The starting design is a nanobody that rests all three of its CDR loops against the β-strands of ribosome maturation factor RimP from Pyrodictiaceae. Every structure and binding outcome described here is a computed prediction, not a laboratory measurement.

Target sequence: MMGCKSRLKELIGEELSEEDICKIAVFAVKALKPVLDRVRLPLRGLDYFEIDPEGPRVIVKLVKPVDLVAEAYIDMSPDGVELSLELALEPGLNKSRVETMLANRIEESGEFMGVREYDLSYDPQRGTLTMLFESNLVTELPSVNVIKEIVTDVVSQLQGRG

Starting nanobody: QVQLVESGGGLVQPGGSLRLSCAASGITGSIRRMGWYRQAPGKQRELVARSYRRQPDEYADSVKGRFTISRDNDKSTVYLQMNSLKPEDTAVYYCNIRTFNPSELRSTDSWGQGTQVTVSS

Folding the sequences together gives this model.
């Protein structure tokens, strides 16, 4: 079992005192909790860090699926922030209709006003929807709860439950 | 595998112009943004220009009004038109493309090998 000290040593390549590790952890939680609360994801995503040697990037992977959210990442860098989601939907929906209806909902909603770029990809064989949202600031990322509501509405309409 | 090939660099006198091109191949997924960075000897790599779909193009303050980023989506190519070049613009210029691959659930940055731009009399 690898504790906080060992994981930090792996990421930064040096040994830190226990006091310094605790200060870093407290700072990281204080910085990241509002982000996770804003996007409505659990704090248990602090299991993974990645530092890009070409420039400072922090990638936070959420460890545990939540509802239809099978996987999520938050990528924070000086260039902006990204929220990536994999959602478990039903297989066999029409790819073009899913993606078009979702894009329309995103363009209509004020929740996505701060989104600089986004991408959608539905795989009808696996029943998975992959979404990515890029914003300038963390506070401009969309809420996962709003994303789930929009996705649920679109799937319901495609199945005639409207 | 994404491959980026820059071209258009060279030696030019102050006040001159160059047009850089970056052709991308091997793209799986979607191109989300494209940009140009530069690195002078002994300095950190810095943003020069970056193109967005939902926001205005971004430029470093030092190049605003002189450089223009553009792209040809049909050719997966991004350009940097550099006018009124100064000795301070001397650097290796790198193309950067950010793509999203749904199978990996992440964006990936791809970088070119760089093209030298030298502004000197």
């Amino acid at each position: 079992m690898m504790g906080c000290k060992s994981r930090l040593k792996e990421l930064i390549g040096e040994e830190l005192s226990e006091e310094d590790i605790c200060k870093i952890a407290v700072f990281a939680v204080k910085a990241l909790k509002p982000v996770l609360d804003r996007v409505r994801l659990p704090l248990r995503g602090l299991d993974y860090f990645e530092i890009d040697p070409e420039g400072p990037r922090v990638i936070v992977k959420l460890v545990k699926p939540v509802d239809l959210v099978a996987e999520a990442y938050i990528d924070m860098s000086p260039d902006g922030v990204e929220l990536s989601l994999e959602l478990a939907l039903e297989p066999g929906l029409n790819k073009s209709r899913v993606e078009t209806m979702l894009a329309n909902r995103i363009e209509e909603s004020g929740e996505f006003m701060g989104v600089r770029e986004y991408d959608l990809s539905y795989d009808p064989q696996r029943g998975t929807l992959t979404m990515l949202f890029e914003s300038n600031l963390v506070t401009e990322l969309p809420s996962v709860n709003v994303i789930k509501e929009i996705v649920t509405d679109v799937v319901s309409q495609l199945q005639g439950r409207g | 595998q994404v491959q980026l090939v820059e071209s258009g660099g060279g030696l030019v006198q102050p006040g001159g112009s160059l047009r850089l091109s970056c052709a991308a191949s091997g793209i799986t997924g979607s191109i989300r943004r494209m940009g140009w960075y530069r690195q002078a000897p002994g300095k950190q790599r810095e943003l020069v220009a970056r193109s967005y779909r939902r926001q205005p193009d971004e430029y470093a303050d030092s190049v605003k009004g002189r450089f223009t980023i553009s792209r040809d989506n049909d050719k997966s190519t991004v350009y940097l038109q550099m006018n009124s070049l100064k000795p301070e613009d001397t650097a290796v210029y790198y193309c950067n493309i950010r793509t999203f691959n749904p199978s990996e659930l992440r964006s990936t940055d791809s970088w070119g090998q760089g093209t030298q731009v030298t502004v000197s009399s």

Numbering runs sequentially along each chain, not by an antibody scheme, and residues are the nanobody's unless assigned to RimP. Arginines in the loops meet RimP's acidic Asp79, Glu82, Glu107, Glu117 and Glu134, while CDR3 covers a less polar surface around RimP Tyr73, Thr130 and Leu132. Each round modifies the baseline, the best design so far.

## Round 1: p.Phe100Trp

Phe100 in CDR3 lies against RimP Asp119, Thr130 and Leu132. With tryptophan there, the design is expected to be a stronger binder and becomes the baseline. Trp100 keeps those neighbours and also reaches RimP Leu120 and Ser121, so its larger ring probably covers this patch more fully.

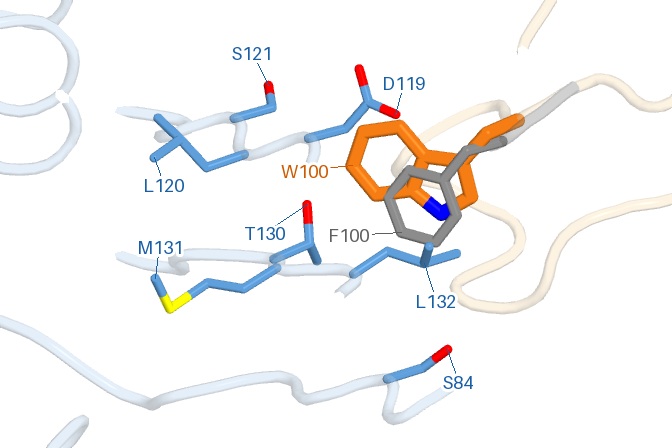
The p.Phe100Trp site, old side chain gray and new orange, with RimP residues including Asp119, Ser121 and Leu132 in blue. Throughout, dashed lines are the polar contacts of just the one model drawn; a bond that most other predictions lack is treated as absent in the text.

## Round 2: p.Ser30Arg

Ser30 in CDR1 now only grazes RimP Asp119. Arginine leaves predicted binding about the same, and the baseline stands. Arg30 forms a salt bridge with that aspartate, but the cost of ordering and desolvating a long side chain may cancel the benefit.

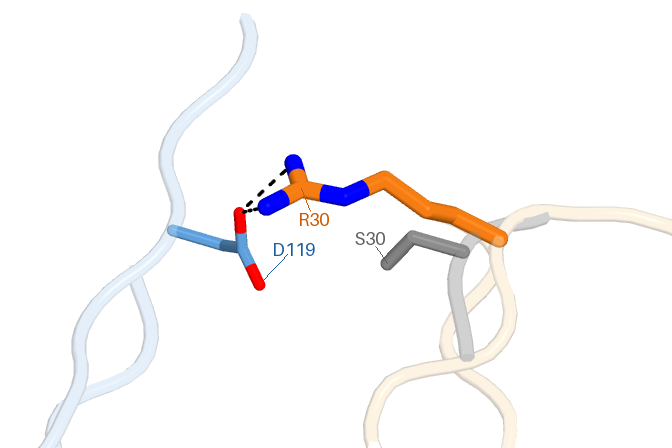
The p.Ser30Arg substitution beside RimP Asp119.

## Round 3: p.Ser30Arg, p.Gln55Ser, p.Leu105Pro

Ser30 sits near RimP Asp119, Gln55 in CDR2 contacts RimP Arg116, and Leu105 in CDR3 spreads across RimP Glu71, Tyr73, Ser84 to Glu86, and Thr130. The combination is expected to be a stronger binder, and all three substitutions are carried forward.

Arg30 pairs with RimP Asp119 and hydrogen-bonds to the backbone of RimP Leu120. Ser55 preserves glutamine's contacts. Pro105 covers less than leucine but keeps RimP Tyr73 and a backbone hydrogen bond to RimP Ser84. Proline may stiffen the loop, though no single substitution can be credited.

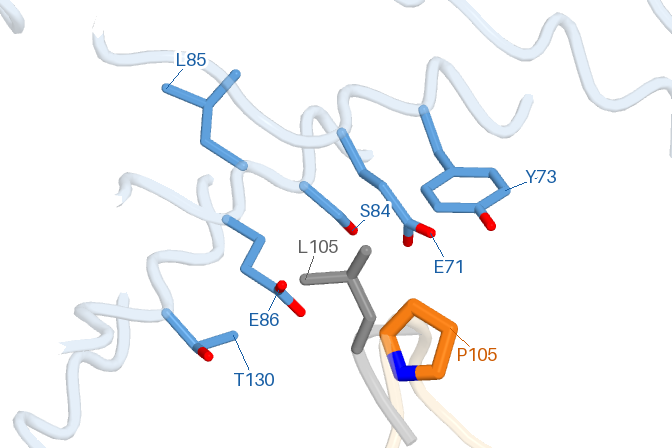
The p.Leu105Pro substitution with RimP Tyr73, Ser84 and neighbours.

## Round 4: p.Arg50Tyr

Arg50 in CDR2 donates a hydrogen bond to the backbone of RimP Asp79. The tyrosine variant is expected to be a much weaker binder and is dropped. Tyr50 scarcely reaches the aspartate, suggesting that a rigid, neutral ring cannot replace a flexible cation beside this acidic loop.

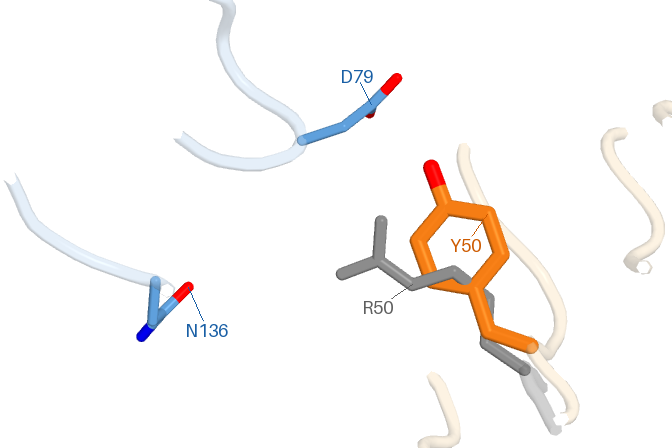
The p.Arg50Tyr substitution with RimP Asp79 and Asn136.

## Round 5: p.Gly29Phe

Gly29 in CDR1 has no lasting contact with RimP. Phenylalanine is expected to make a much weaker binder, so glycine stays. Phe29 finds no partner either, and nearby Arg30 and Arg33 lose hydrogen bonds to the target backbone. Glycine may permit a loop shape that the bulky residue disturbs.

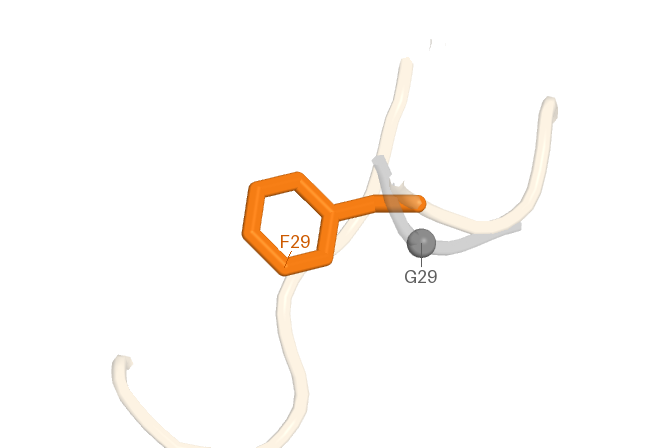
The p.Gly29Phe substitution, with no RimP residue close enough to draw.

## Round 6: p.Tyr52Phe

Tyr52 in CDR2 leans on RimP Arg116. Without its hydroxyl, the design is expected to be a weaker binder and is set aside. Phe52 keeps the same packing, so its direct contacts do not explain the loss.

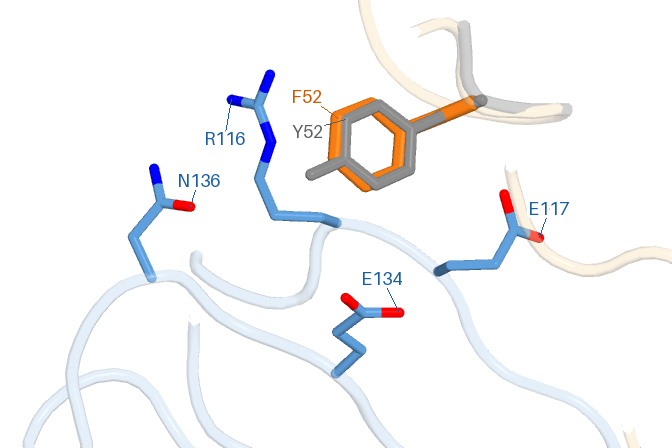
The p.Tyr52Phe substitution near RimP Arg116, Glu117, Glu134 and Asn136.

## Round 7: p.Ser103Pro

Ser103 in CDR3 makes no persistent target contact. The proline variant is expected to be a stronger binder and takes over as baseline. Pro103 only brushes RimP Thr130, while Tyr52 gains packing against RimP Glu117 and Glu58 a hydrogen bond to RimP Asn136. The benefit plausibly comes from holding CDR3 near its bound shape.

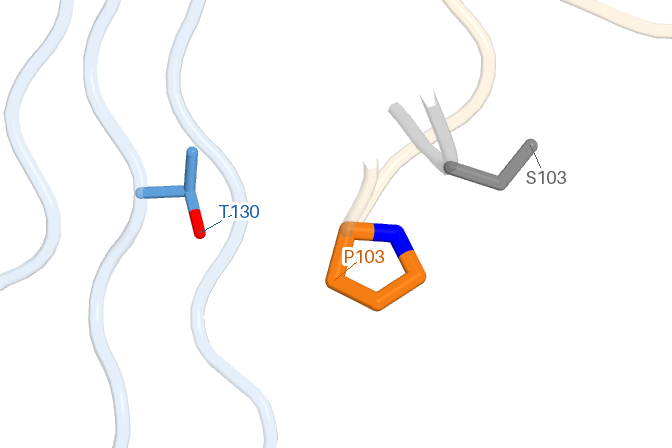
The p.Ser103Pro substitution beside RimP Thr130.

## Round 8: p.Arg33Tyr, p.Trp100Phe, p.Pro105Leu

Arg33 in CDR1 pairs with RimP Glu134, Trp100 covers the patch around RimP Leu132, and Pro105 rests on RimP Tyr73. A much weaker binder is expected, and the baseline holds.

Tyr33 has no stable contact, Phe100 gives up RimP Leu120 and Ser121, and Arg32 loses its salt bridges to RimP Glu82 and Glu134. Leu105 regains its broad footprint, apparently without compensating, although the individual effects cannot be separated.

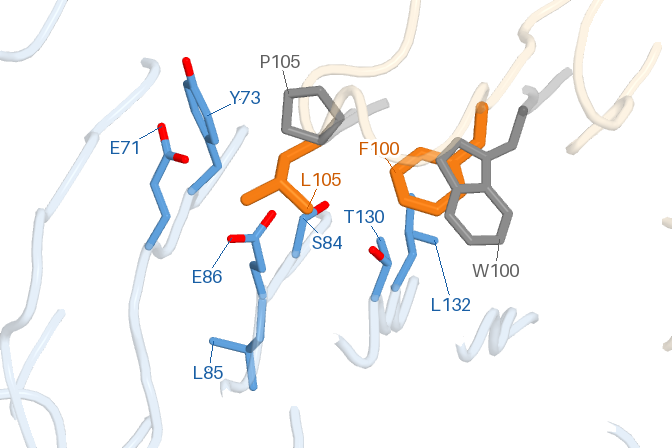
The p.Pro105Leu and p.Trp100Phe substitutions with RimP Tyr73, Thr130, Leu132 and neighbours.

## Round 9: p.Trp100Asp, p.Pro102Ser, p.Arg106Tyr

In CDR3, Trp100 and Pro102 both touch RimP Ser121, while Arg106 lies along RimP Ile59 and Tyr73 and pairs with RimP Asp75. This variant is expected to be a far weaker binder and is discarded. It cannot be placed reliably on the target, so its contacts are unknown. Trading a large ring for a carboxylate near RimP Asp119 is one possible cause.

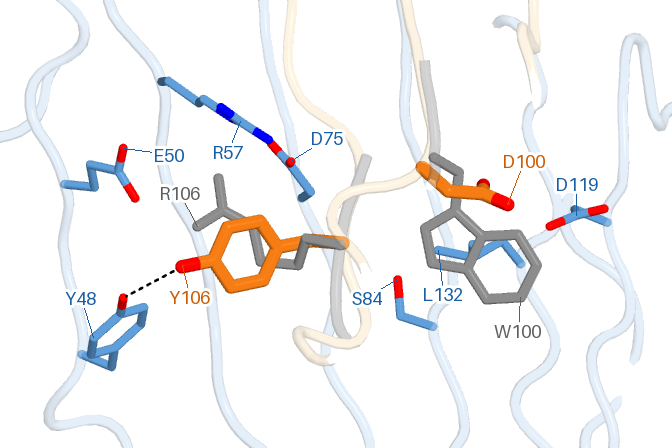
The p.Arg106Tyr and p.Trp100Asp substitutions with RimP Asp75, Asp119, Leu132 and others.

## Round 10: p.Arg98Lys

Arg98 in CDR3 forms a salt bridge with RimP Glu134. Lysine is expected to give a comparable binder, leaving the baseline unchanged. Lys98 has only marginal contact with RimP Glu82 and Glu134. The bridge seems dispensable, perhaps because Arg32 and Arg33 already engage RimP Glu134.

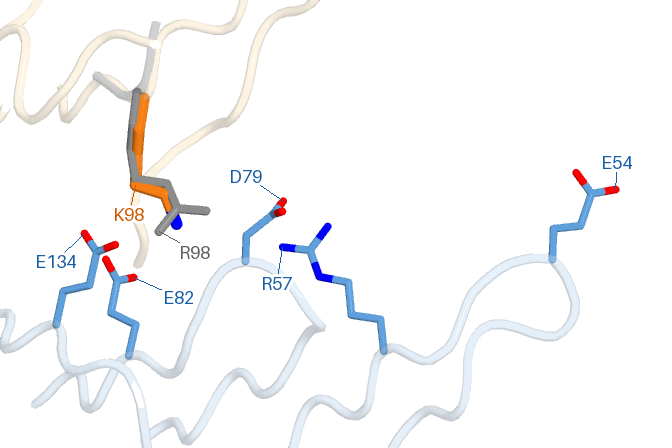
The p.Arg98Lys substitution with RimP Glu82, Glu134 and neighbours.

## Round 11: p.Arg33Lys, p.Arg53Lys, p.Pro102Gly

Arg33 pairs with RimP Glu134, Arg53 in CDR2 bridges RimP Glu117 and Asp119, and Pro102 touches RimP Ser121. The result is expected to be a much weaker binder and is not kept.

Lys33 retains its salt bridge but loses its packing, Lys53 loses its bridge and packing to RimP Glu117, and Gly102 hardly meets the target. Lysine's smaller charged group and a looser CDR3 could each contribute.

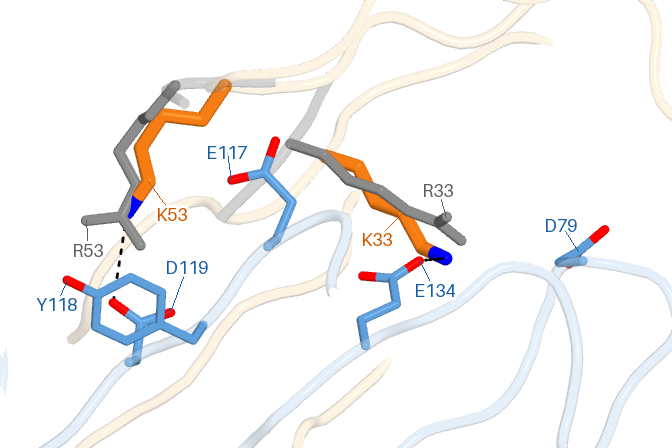
The p.Arg33Lys and p.Arg53Lys substitutions with RimP Glu117, Asp119, Glu134 and neighbours.

## Round 12: p.Pro102Ser

Pro102, which sits against RimP Ser121, is now changed alone. Serine is expected to yield a weaker binder, so proline remains. Ser102 hydrogen-bonds to the same target residue, but that bond probably fails to repay the lost packing and backbone restraint.

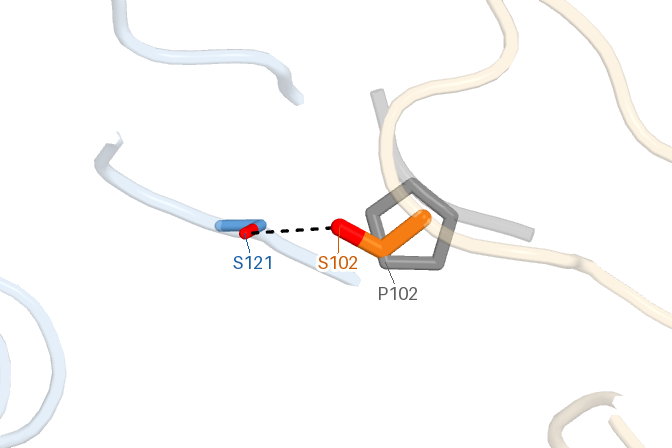
The p.Pro102Ser substitution beside RimP Ser121.

## Round 13: p.Pro105Gly

The ring of Pro105 meets RimP Tyr73, and its backbone hydrogen-bonds to RimP Ser84. With glycine, a much weaker binder is expected, and the baseline is retained. The hydrogen bond survives while the tyrosine contact disappears, pointing to ring packing, rigidity or both as proline's contribution.

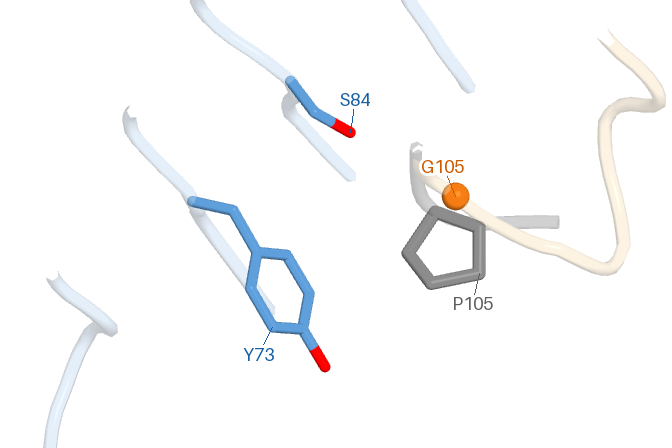
The p.Pro105Gly substitution with RimP Tyr73 and Ser84.

## Round 14: p.Arg50Val, p.Arg98Glu, p.Ser107Arg

Arg50 reaches the backbone of RimP Asp79, Arg98 pairs with RimP Glu134, and Ser107 in CDR3 hydrogen-bonds to RimP Glu82. The new design is expected to be a far weaker binder and goes no further. No dependable bound arrangement emerges. A carboxylate facing acidic residues, crowding at position 107 and lost reach at position 50 are all plausible causes.

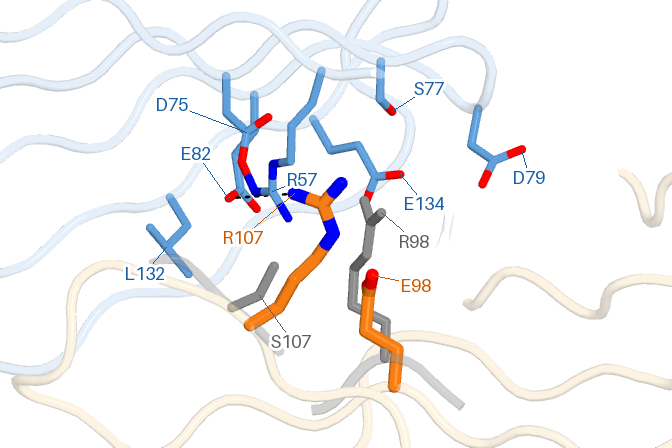
The p.Ser107Arg and p.Arg98Glu substitutions with RimP Asp79, Glu82, Glu134 and others.

## Round 15: p.Arg33Tyr, p.Arg53Lys, p.Ser55Asn

Arg33 engages RimP Glu134, Arg53 engages RimP Glu117 and Asp119, and Ser55 contacts RimP Arg116. Together the substitutions are expected to produce a much weaker binder, and none is adopted.

Tyr33 hydrogen-bonds to RimP Arg116 and Glu134, and Asn55 to the target backbone, but positions 33 and 53 no longer form salt bridges. Hydrogen bonds appear to be a poor exchange for these charge pairs.

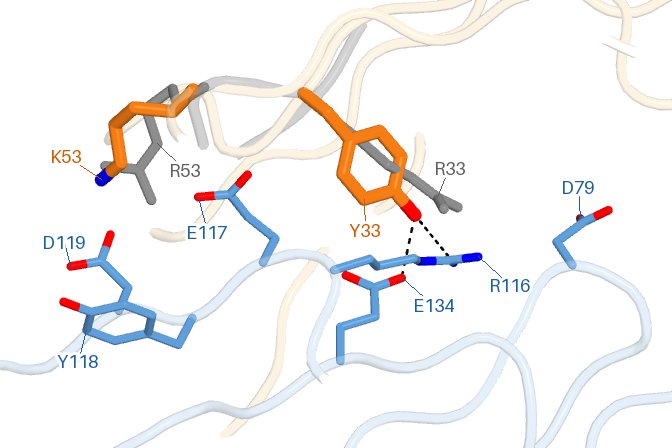
The p.Arg33Tyr and p.Arg53Lys substitutions with RimP Arg116, Glu117, Glu134 and neighbours.

## Round 16: p.Arg32Asn

Arg32 in CDR1 forms salt bridges with RimP Glu82, Asp119 and Glu134 and lies against RimP Glu117 and Leu132. The asparagine variant is expected to be about as strong a binder, so the baseline keeps arginine. Asn32 still touches RimP Glu117 and hydrogen-bonds to RimP Asp119. A new bridge from Arg54 to RimP Glu117 and extra packing by Arg30 and Trp100 may offset the losses.

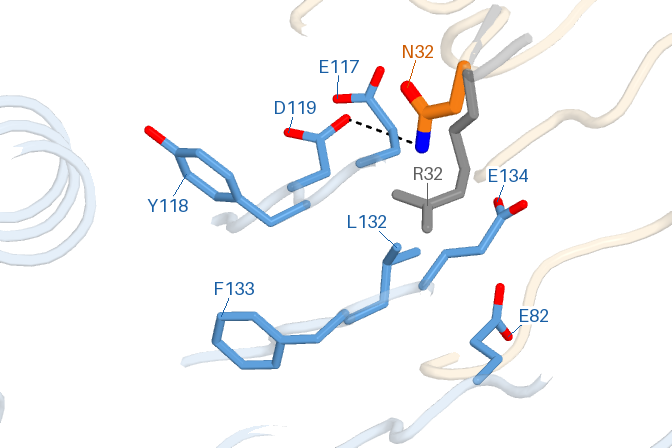
The p.Arg32Asn substitution with RimP Glu82, Glu117, Asp119, Glu134 and neighbours.

## Round 17: p.Pro102Leu

Pro102 has a small footprint, confined to RimP Ser121. Leucine is expected to make a much weaker binder and is rejected. Leu102 spreads over RimP Asp119 to Ser121, Thr130 and Leu132, but Arg106 loses its bridge to RimP Asp75. As with serine, losing proline's restraint may matter more than the new contacts.

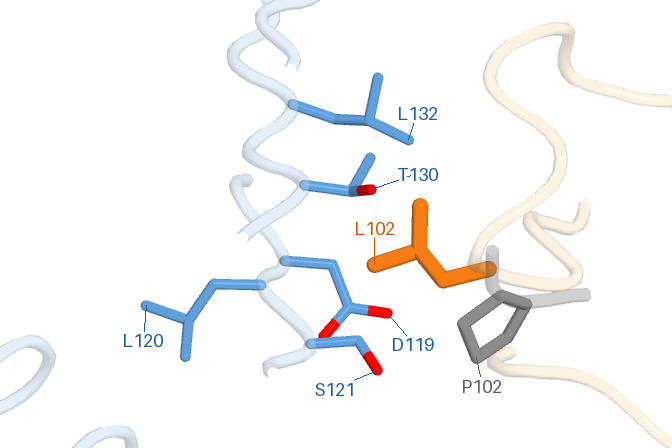
The p.Pro102Leu substitution with RimP Asp119, Leu120, Ser121, Thr130 and Leu132.

## The resulting design

The best design is the baseline from round 7, carrying p.Ser30Arg, p.Gln55Ser, p.Phe100Trp, p.Ser103Pro and p.Leu105Pro. It is expected to be a much stronger binder than the starting nanobody, and its interface is predicted with confidence.

Final nanobody: QVQLVESGGGLVQPGGSLRLSCAASGITGRIRRMGWYRQAPGKQRELVARSYRRSPDEYADSVKGRFTISRDNDKSTVYLQMNSLKPEDTAVYYCNIRTWNPPEPRSTDSWGQGTQVTVSS

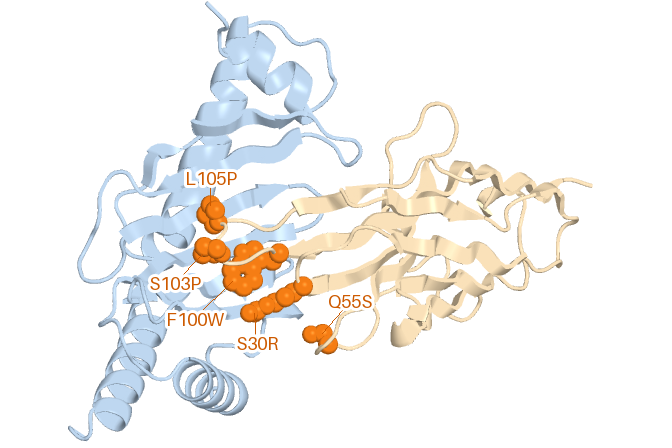
The whole final complex, with RimP pale blue, the nanobody pale orange and side chains that differ from the start as orange spheres.

## What RimP wants from a binder

The predictions favor a restrained CDR3 that packs against the strands: tryptophan at 100 over RimP Thr130 and Leu132, and prolines at 102, 103 and 105, the last against RimP Tyr73. Arg106 and Ser107 add polar contacts to RimP Asp75 and Glu82, though neither is tested alone.

Opposite the acidic surface, they favor arginine at 50 and, on evidence from combined substitutions only, at 33 and 53. Tyrosine is preferred to phenylalanine at 52. Not every salt bridge matters: adding one at 30, or giving them up at 32 or 98, leaves predicted binding about the same.

The predictions disfavor bulk at Gly29, replacement of Pro102 or Pro105 even when contact increases, and probably new negative charge facing RimP's carboxylates.